Shaping a small binder for a flavoprotein domain

A phenylalanine on a short helix marks this site on a flavoprotein domain-containing protein. Around it lie glycines, small side chains and polar loops, and facing it was a 68-residue helical minibinder. Every structure and binding outcome here was computed, with nothing measured at the bench.

Target sequence: MTEPTAPDKKPFLYVVVCAAGVARDVGKLITAAQEANWDVGVIATPQGLGFIDATAIEAQTGYPIRSAWRSPGDPRPLPPADAIAVAPATFNTINKWAAGISDTLALGILCEAYGMGIPTVALPYLNSAQAAHPAYHQSLDRLRGMGVRFGSCEPHRPRAGGAAERFRWEEALDLLEPLVSTAR

Starting binder: SAEAEAEIRELYRQLQEVIRRFREFLDRYEAGDPGEADPDEQLAGIRFQLELIVKRYEALAEAIRRAA

This is the structural model for those sequences.
């Protein structure tokens, strides 16, 4: 107790991006998080990479996007996460995550986050035919029981161009705020 | 210049990646396999990547013209 108190370090947010049309606008969440004093690193699912402007995102965050396990010679890993936002969170990712499937980097991080006590939120984005599958609601219930909070975007009509205008990126930070400020 | 050549190679690599993703989409679509996103959103994603390549190409072409 004789050392001076170090300045608070900036908390680190992982944004996990899944394969959905709204993902092209993930820069909105990154901006909002940086304005709320977060450093941000992006993890993309393998198919999610095809929906984002990787160059612009890396320039915005200052960190390389991660989408695969590290190989020898790869860039250094991201700093440890203080919180995780899955945005957009697809039907595929939600169900695999709830089932404990960890066969991609993104799923591995999400599955370990529970045991590591990392606050995690998700902004669902999926069509109504997917949402009608009973496994989806069972997955939501399981993840809620694990402490995950979910955004409010309603399922959209299949094959109707999506519903980007209803997707609220900043909702991820609203959901995280009570989890990180009461850090219990 | 060496910098322009590096930018040309990077643009080519990005184009190769988009072609790879389009081929994967086509294979899944023809096999009847559902992808993670709806087919129309997958095509929109491919289009988005092509638009980014075009913007980068235009910036490179402009830079080459100014250096001449």
């Amino acid at each position: 107790m004789t050392e001076p108190t170090a300045p608070d370090k900036k908390p680190f947010l992982y944004v996990v991006v899944c394969a959905a049309g709204v993902a092209r606008d993930v820069g909105k969440l990154i901006t909002a998080a940086q304005e709320a004093n977060w450093d941000v690193g992006v993890i993309a699912t393998p198919q999610g990479l095809g929906f984002i402007d990787a160059t612009a995102i890396e320039a915005q965050t200052g960190y390389p996007i991660r989408s695969a396990w590290r190989s020898p010679g790869d860039p250094r890993p991201l700093p440890p996460a203080d919180a995780i936002a899955v945005a957009p969170a697809t039907f595929n990712t939600i169900n695999k995550w709830a089932a404990g499937i960890s066969d991609t980097l993104a799923l591995g991080i999400l599955c370990e986050a529970y045991g590591m006590g990392i606050p995690t939120v998700a902004l669902p984005y999926l069509n109504s035919a997917q949402a009608a599958h009973p496994a989806y609601h069972q997955s939501l219930d399981r993840l809620r029981g694990m402490g995950v909070r979910f955004g409010s975007c309603e399922p959209h009509r299949p094959r109707a161009g999506g519903a980007a205008e209803r997707f609220r990126w900043e909702e991820a930070l609203d959901l995280l705020e009570p989890l990180v400020s009461t850090a219990r | 210049s060496a910098e322009a050549e590096a930018e040309i190679r990077e643009l080519y690599r990005q184009l190769q990646e988009v072609i790879r993703r389009f081929r994967e989409f086509l294979d899944r679509y023809e096999a009847g396999d559902p992808g993670e996103a709806d087919p129309d959103e997958q095509l929109a994603g491919i289009r988005f990547q092509l638009e980014l390549i075009v913007k980068r190409y235009e910036a490179l072409a402009e830079a080459i013209r100014r250096a001449a």

Each trial made substitutions in the working design, the best binder so far.

Trial 1 combined E36D and F48H. Binder Glu36, in the loop between the first two helices, touched target Ala19, Thr90 and Asn92, while Phe48, on helix 2, lay against target Arg24, Phe51, Ile52 and Asp53. Adding the pair was predicted to make binding much weaker. The model could not place the binder reliably, so neither substitution could be singled out.

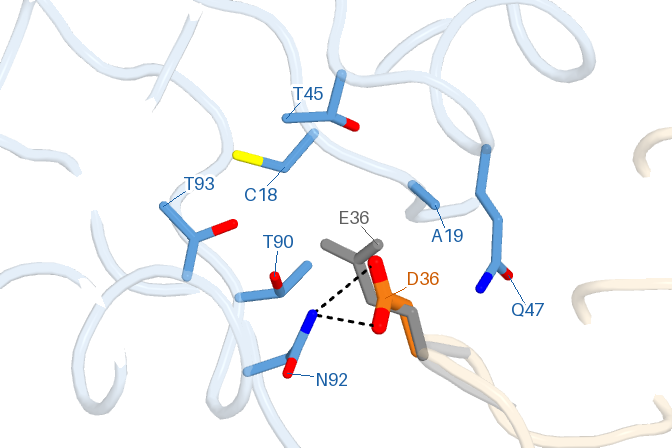
E36D near target Ala19, Thr90 and Asn92, with the old side chain gray, the new one orange and target residues blue. Dashes in these pictures mark polar contacts in a single prediction; the text follows the consensus of the predictions, so the two can differ.

Trial 2 tried R21M and R28L on helix 1. Arg21 hydrogen-bonded to the backbone of target Pro46 and touched Leu49 and Gly50; Arg28 grazed target Gln47. In summary, the prediction was a setback. Leu28 still grazed Gln47, but Met21 kept only Gly50, and the lost hydrogen bond may have mattered.

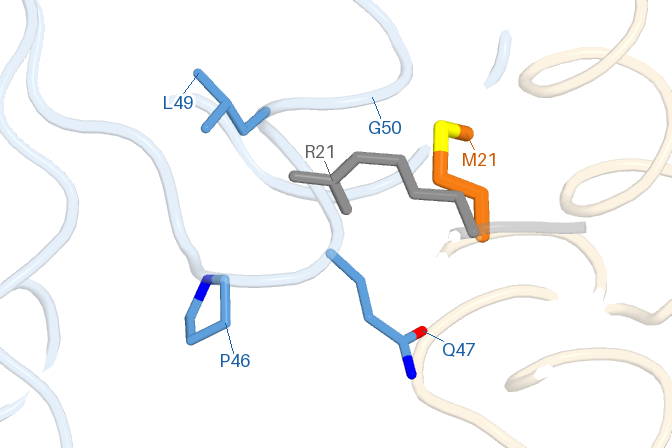
R21M beside target Pro46, Leu49 and Gly50.

Trial 3 changed the same arginine alone, with R21Q. With it, the binder was expected to bind worse. Gln21 only brushed target Gly50, suggesting that a shorter polar side chain could not match arginine's reach.

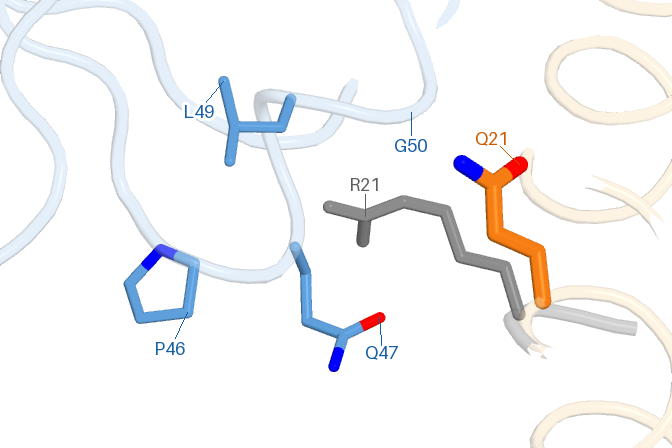
R21Q beside target Pro46, Leu49 and Gly50.

Trial 4 paired V18A, on helix 1 without lasting target contact, with L52V, on helix 2 against target Asp53. The computed effect on affinity was beneficial, and both were kept. Val52 still met Asp53, but the pose shifted: binder Arg21 moved to target Ala54 and a salt bridge with Glu58, and binder Phe25 gained target Gly50. Smaller side chains may have let the helices settle differently.

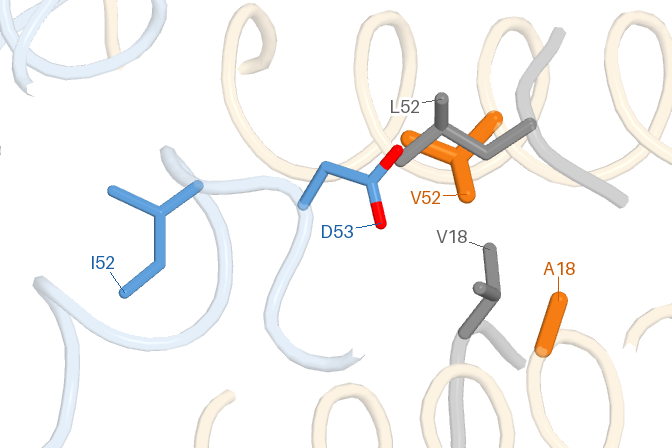
L52V and V18A, with target Ile52 and Asp53.

Trial 5 made F25G and P34S. Phe25, on helix 1, rested on target Gln47 and Gly50, while loop residue Pro34 had no lasting contact. Adding them was predicted to tighten binding, so both joined the working design. Gly25 made no steady contact, but binder Ser34 and Glu36 gained backbone hydrogen bonds to target Gln47, and binder Arg21 moved back to target Leu49. Removing a bulky ring or a rigid proline may have let the loop approach.

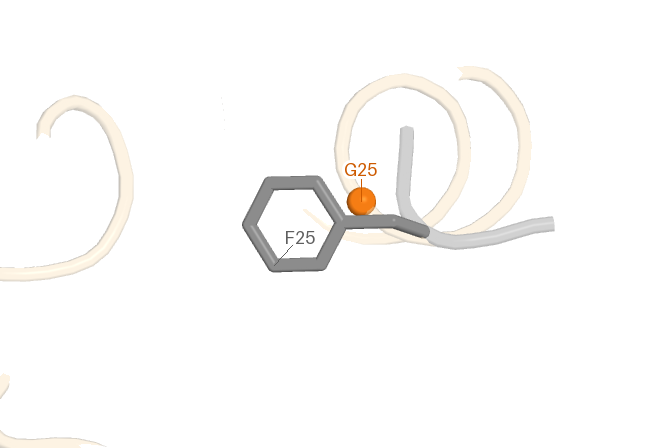
F25G, with the old binder laid onto the new pose and no target residue near enough to draw.

Trial 6 introduced Q49K and E51R on helix 2. Gln49 hydrogen-bonded to the backbone of target Gly50 and Ile52, and Glu51 formed a salt bridge with target Arg24. The predicted result was a large setback. Lys49 lost the Ile52 bond, and Arg51 put positive charge beside Arg24, plausibly turning attraction into repulsion.

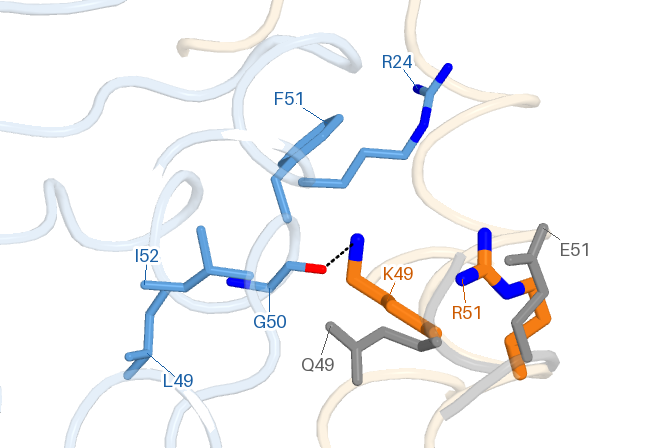
Q49K and E51R near target Arg24, Gly50 and Ile52.

Trial 7 tested R28A and E41Q. Arg28 leaned on target Gln47, and Glu41, early in helix 2, hydrogen-bonded to the backbone of target Gly21. The variant was expected to bind about equally well and was not kept. Ala28 lost its contact, while Gln41 preserved the bond, which apparently needed no charge.

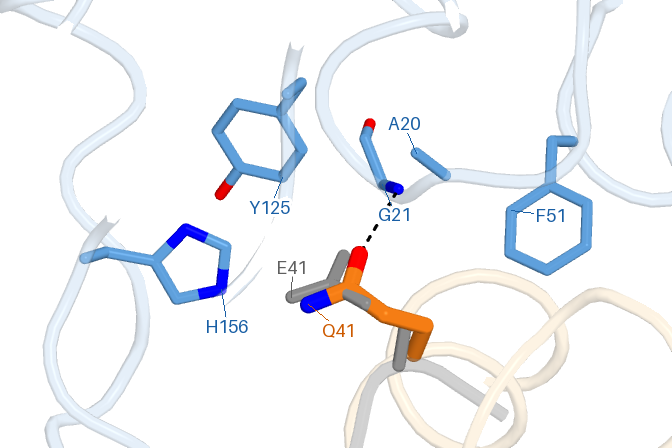
E41Q near target Ala20, Gly21 and Tyr125.

Trial 8 applied Q49E and E51D to the glutamine that bound the target backbone and the glutamate paired with target Arg24. The modelled effect on affinity was strongly detrimental. Asp51 kept the salt bridge, but Glu49 lost both hydrogen bonds. Glutamate cannot donate to backbone carbonyls as glutamine can, a likely explanation, though neither substitution was tested alone.

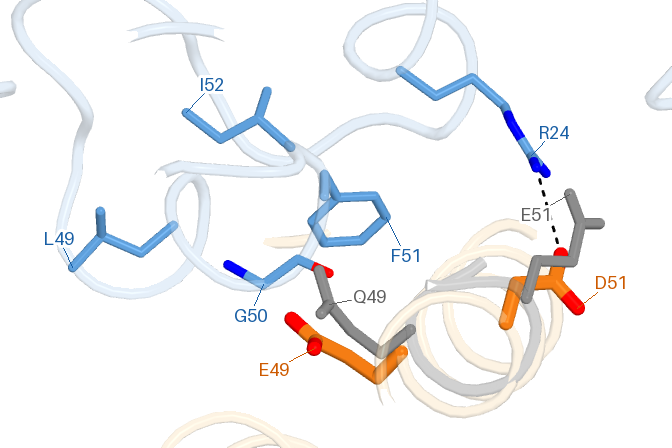
Q49E and E51D near target Arg24, Gly50 and Ile52.

Trial 9 combined A37Y and E41S. Ala37, in the loop, touched target Phe51 and bonded through its backbone to Gln47; Glu41 held target Gly21. Adding these was predicted to weaken binding. Ser41 kept its bond and Tyr37 reached target Ala19, but binder residues 34 and 37 lost their backbone bonds to Gln47. The ring may have displaced the loop.

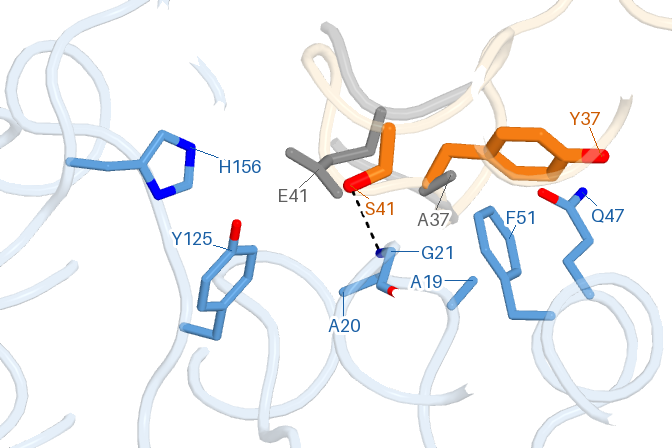
A37Y and E41S among target Ala19, Gly21, Gln47 and Phe51.

Trial 10 made R56L on helix 2, where Arg56 formed a salt bridge with target Asp53 and touched Thr55. The prediction came out as an improvement, and Leu56 was carried forward. It only skimmed Thr55 and gave up the salt bridge, so the contacts did not explain the gain.

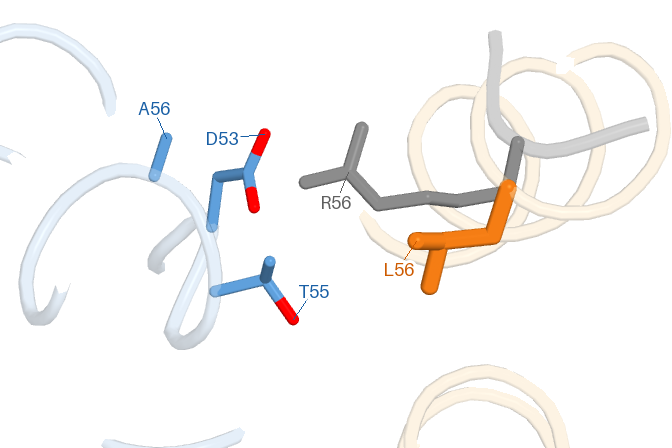
R56L beside target Asp53 and Thr55.

Trial 11 tried D40W at the start of helix 2. Asp40 lay against target Arg159 and hydrogen-bonded to its backbone. With tryptophan there, the binder was expected to bind worse. Trp40 still touched Arg159 but lost the bond, and the binder's loop lost bonds to target Gln47 and Gln130. A small acid probably suited this positively charged neighbor better.

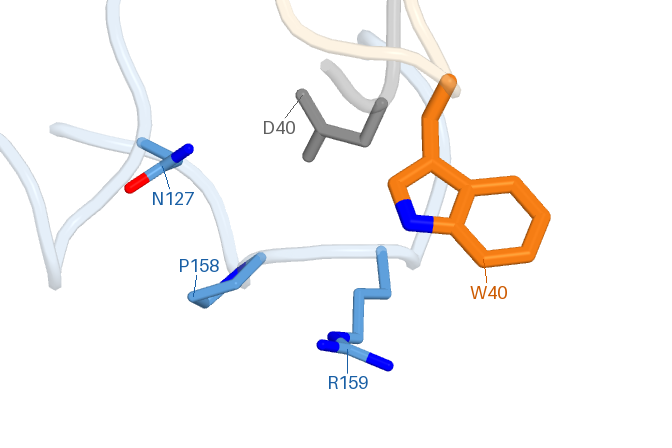
D40W near target Asn127, Pro158 and Arg159.

Trial 12 paired E36D with L56F. Glu36 now touched target Ala19 and Asn92 and hydrogen-bonded to Thr45 and Gln47, while Leu56 skimmed target Thr55. The predicted effect on affinity was detrimental. Asp36 kept those bonds but left Ala19, binder Ser34 released Gln47, and Phe56 settled on Thr55. The contacts pointed to no clear cause.

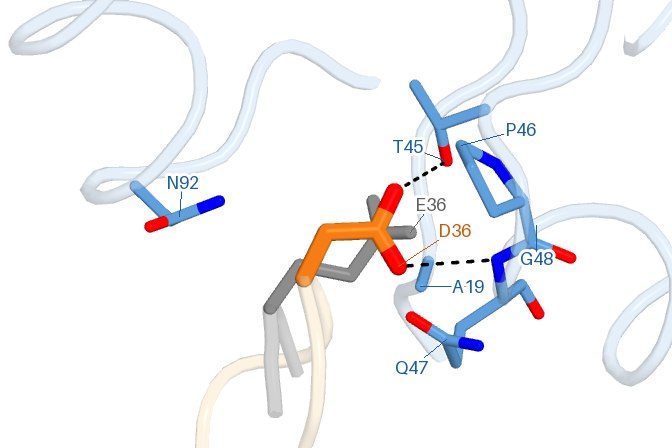
E36D among target Ala19, Thr45, Gln47 and Asn92.

Trial 13 replaced the glutamate bonded to target Gly21, with E41M. Adding it was predicted to leave binding about the same, and the working design stayed unchanged. Met41 nestled against target Ala20, Gly21 and Gly161, perhaps making up for the hydrogen bond with nonpolar contact.

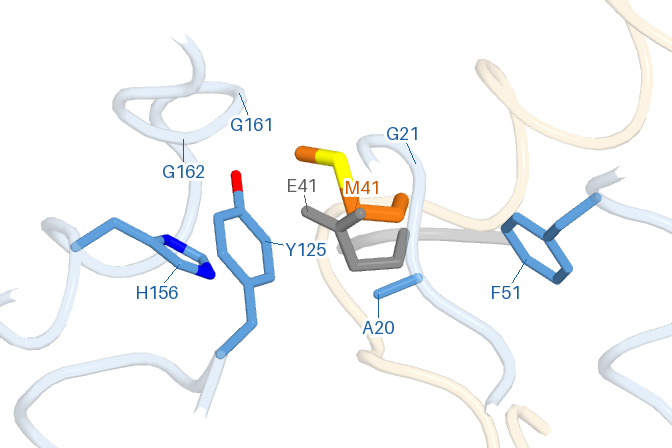
E41M near target Ala20, Gly21 and Gly161.

Trial 14 made E36V and D38E in the loop. Glu36 had its bonds to target Thr45 and Gln47, and Asp38 hydrogen-bonded to target Gln130. Overall, the computed change was neutral, and it was not adopted. Val36 touched Gln47 and Asn92 without hydrogen bonds, while Glu38 bonded to target Asn127. Either Glu36's bonds were dispensable or Glu38 compensated.

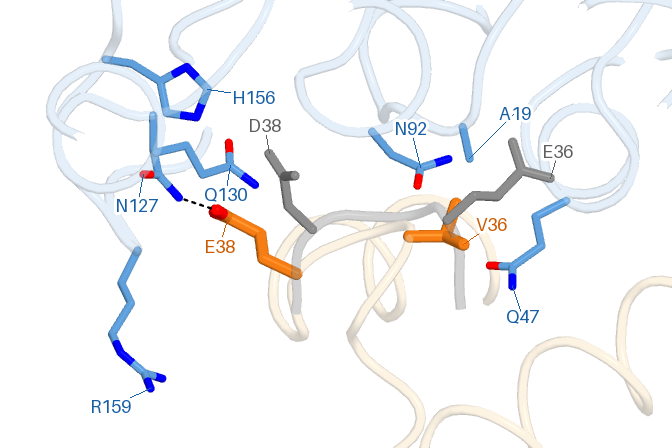
E36V and D38E near target Gln47, Asn92, Asn127 and Gln130.

Trial 15 tested A37L alone, at the alanine touching target Phe51 and Gln47. With leucine, the binder was expected to bind far worse. Leu37 met target Ala19 and Phe51, but binder residues 34 and 37 lost their Gln47 bonds, and binder Glu36 let go of target Thr45. As with tyrosine, extra bulk seemed to unseat the loop.

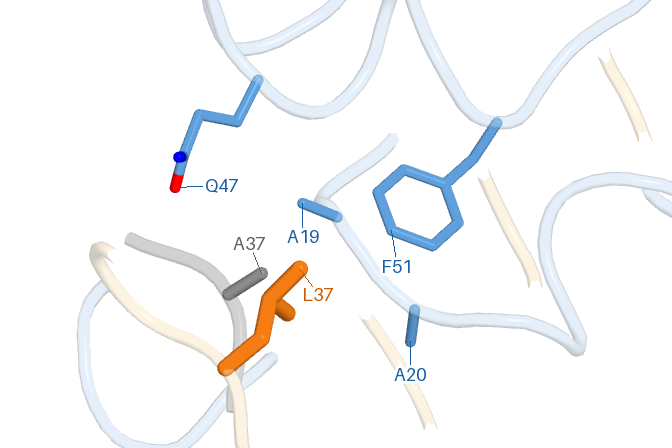
A37L among target Ala19, Gln47 and Phe51.

Trial 16 combined R21Y and F48K. Arg21 touched target Leu49, and Phe48 covered target Arg24, Phe51, Ile52 and Asp53. The modelled effect on affinity was detrimental. Both replacements kept those neighbors, but Lys48 brought positive charge close to Arg24. Repulsion and the lost ring may have contributed, as may the loss of Arg21.

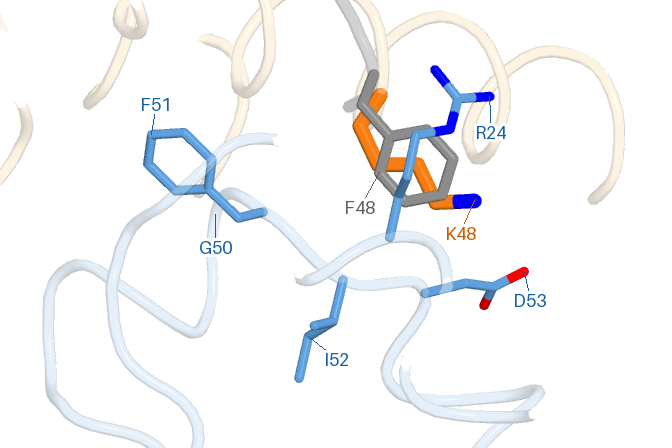
F48K near target Arg24, Phe51, Ile52 and Asp53.

Trial 17 applied E36K and F48W to the glutamate bonded to target Thr45 and Gln47 and the ring beside target Phe51. Adding both was predicted to make binding much weaker. Trp48 retained the same neighbors, but Lys36 made no lasting contact and binder Ala37 left Phe51. A disturbed loop was a plausible cause, though the larger ring could not be ruled out.

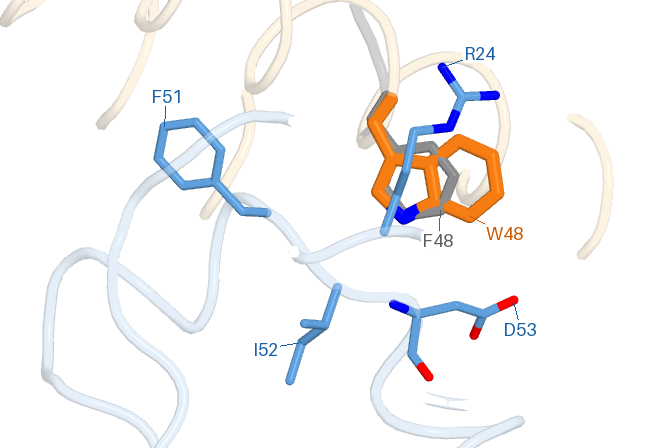
F48W near target Arg24, Phe51, Ile52 and Asp53.

The best design was the one from trial 10, carrying V18A, F25G, P34S, L52V and R56L. Its predicted binding was far better than that of the start, with a confidently modelled interface.

Final binder: SAEAEAEIRELYRQLQEAIRRFREGLDRYEAGDSGEADPDEQLAGIRFQLEVIVKLYEALAEAIRRAA

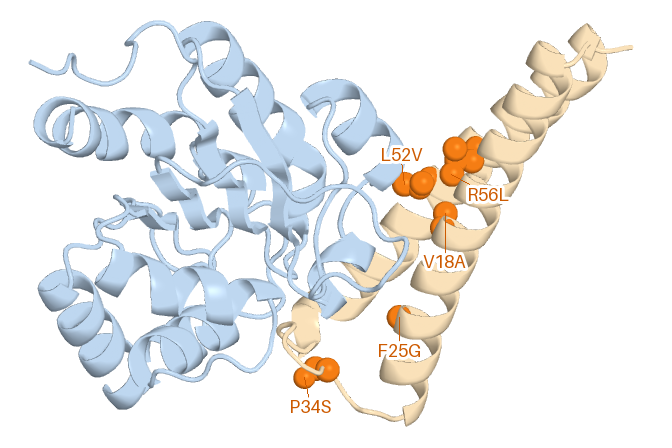
The whole final complex, with the target pale blue, the binder pale orange and side chains that differ from the start as orange spheres.

For this target, the predictions favor three features on binder helix 2: Phe48 over the patch around target Phe51, Gln49 bonding to the backbone of target Gly50 and Ile52, and Glu51 opposite target Arg24. Every variant altering these fared worse, though always with two substitutions at once. They also favor Asp40 against target Arg159 and a binder loop lying close to target Gln47, with a small alanine at position 37. Arginine was preferred at binder position 21, although glutamine, the only replacement tested alone, was tried before the pose shifted.

Smaller residues were favored at binder positions 18 and 52 as a pair, as were Gly25 with Ser34, and leucine over arginine at 56. Position 41 accepted glutamine or methionine, and 36 accepted valine alongside Glu38. The predictions argue against bulk at binder positions 37 and 40, an acid at 49, and positive charge facing target Arg24.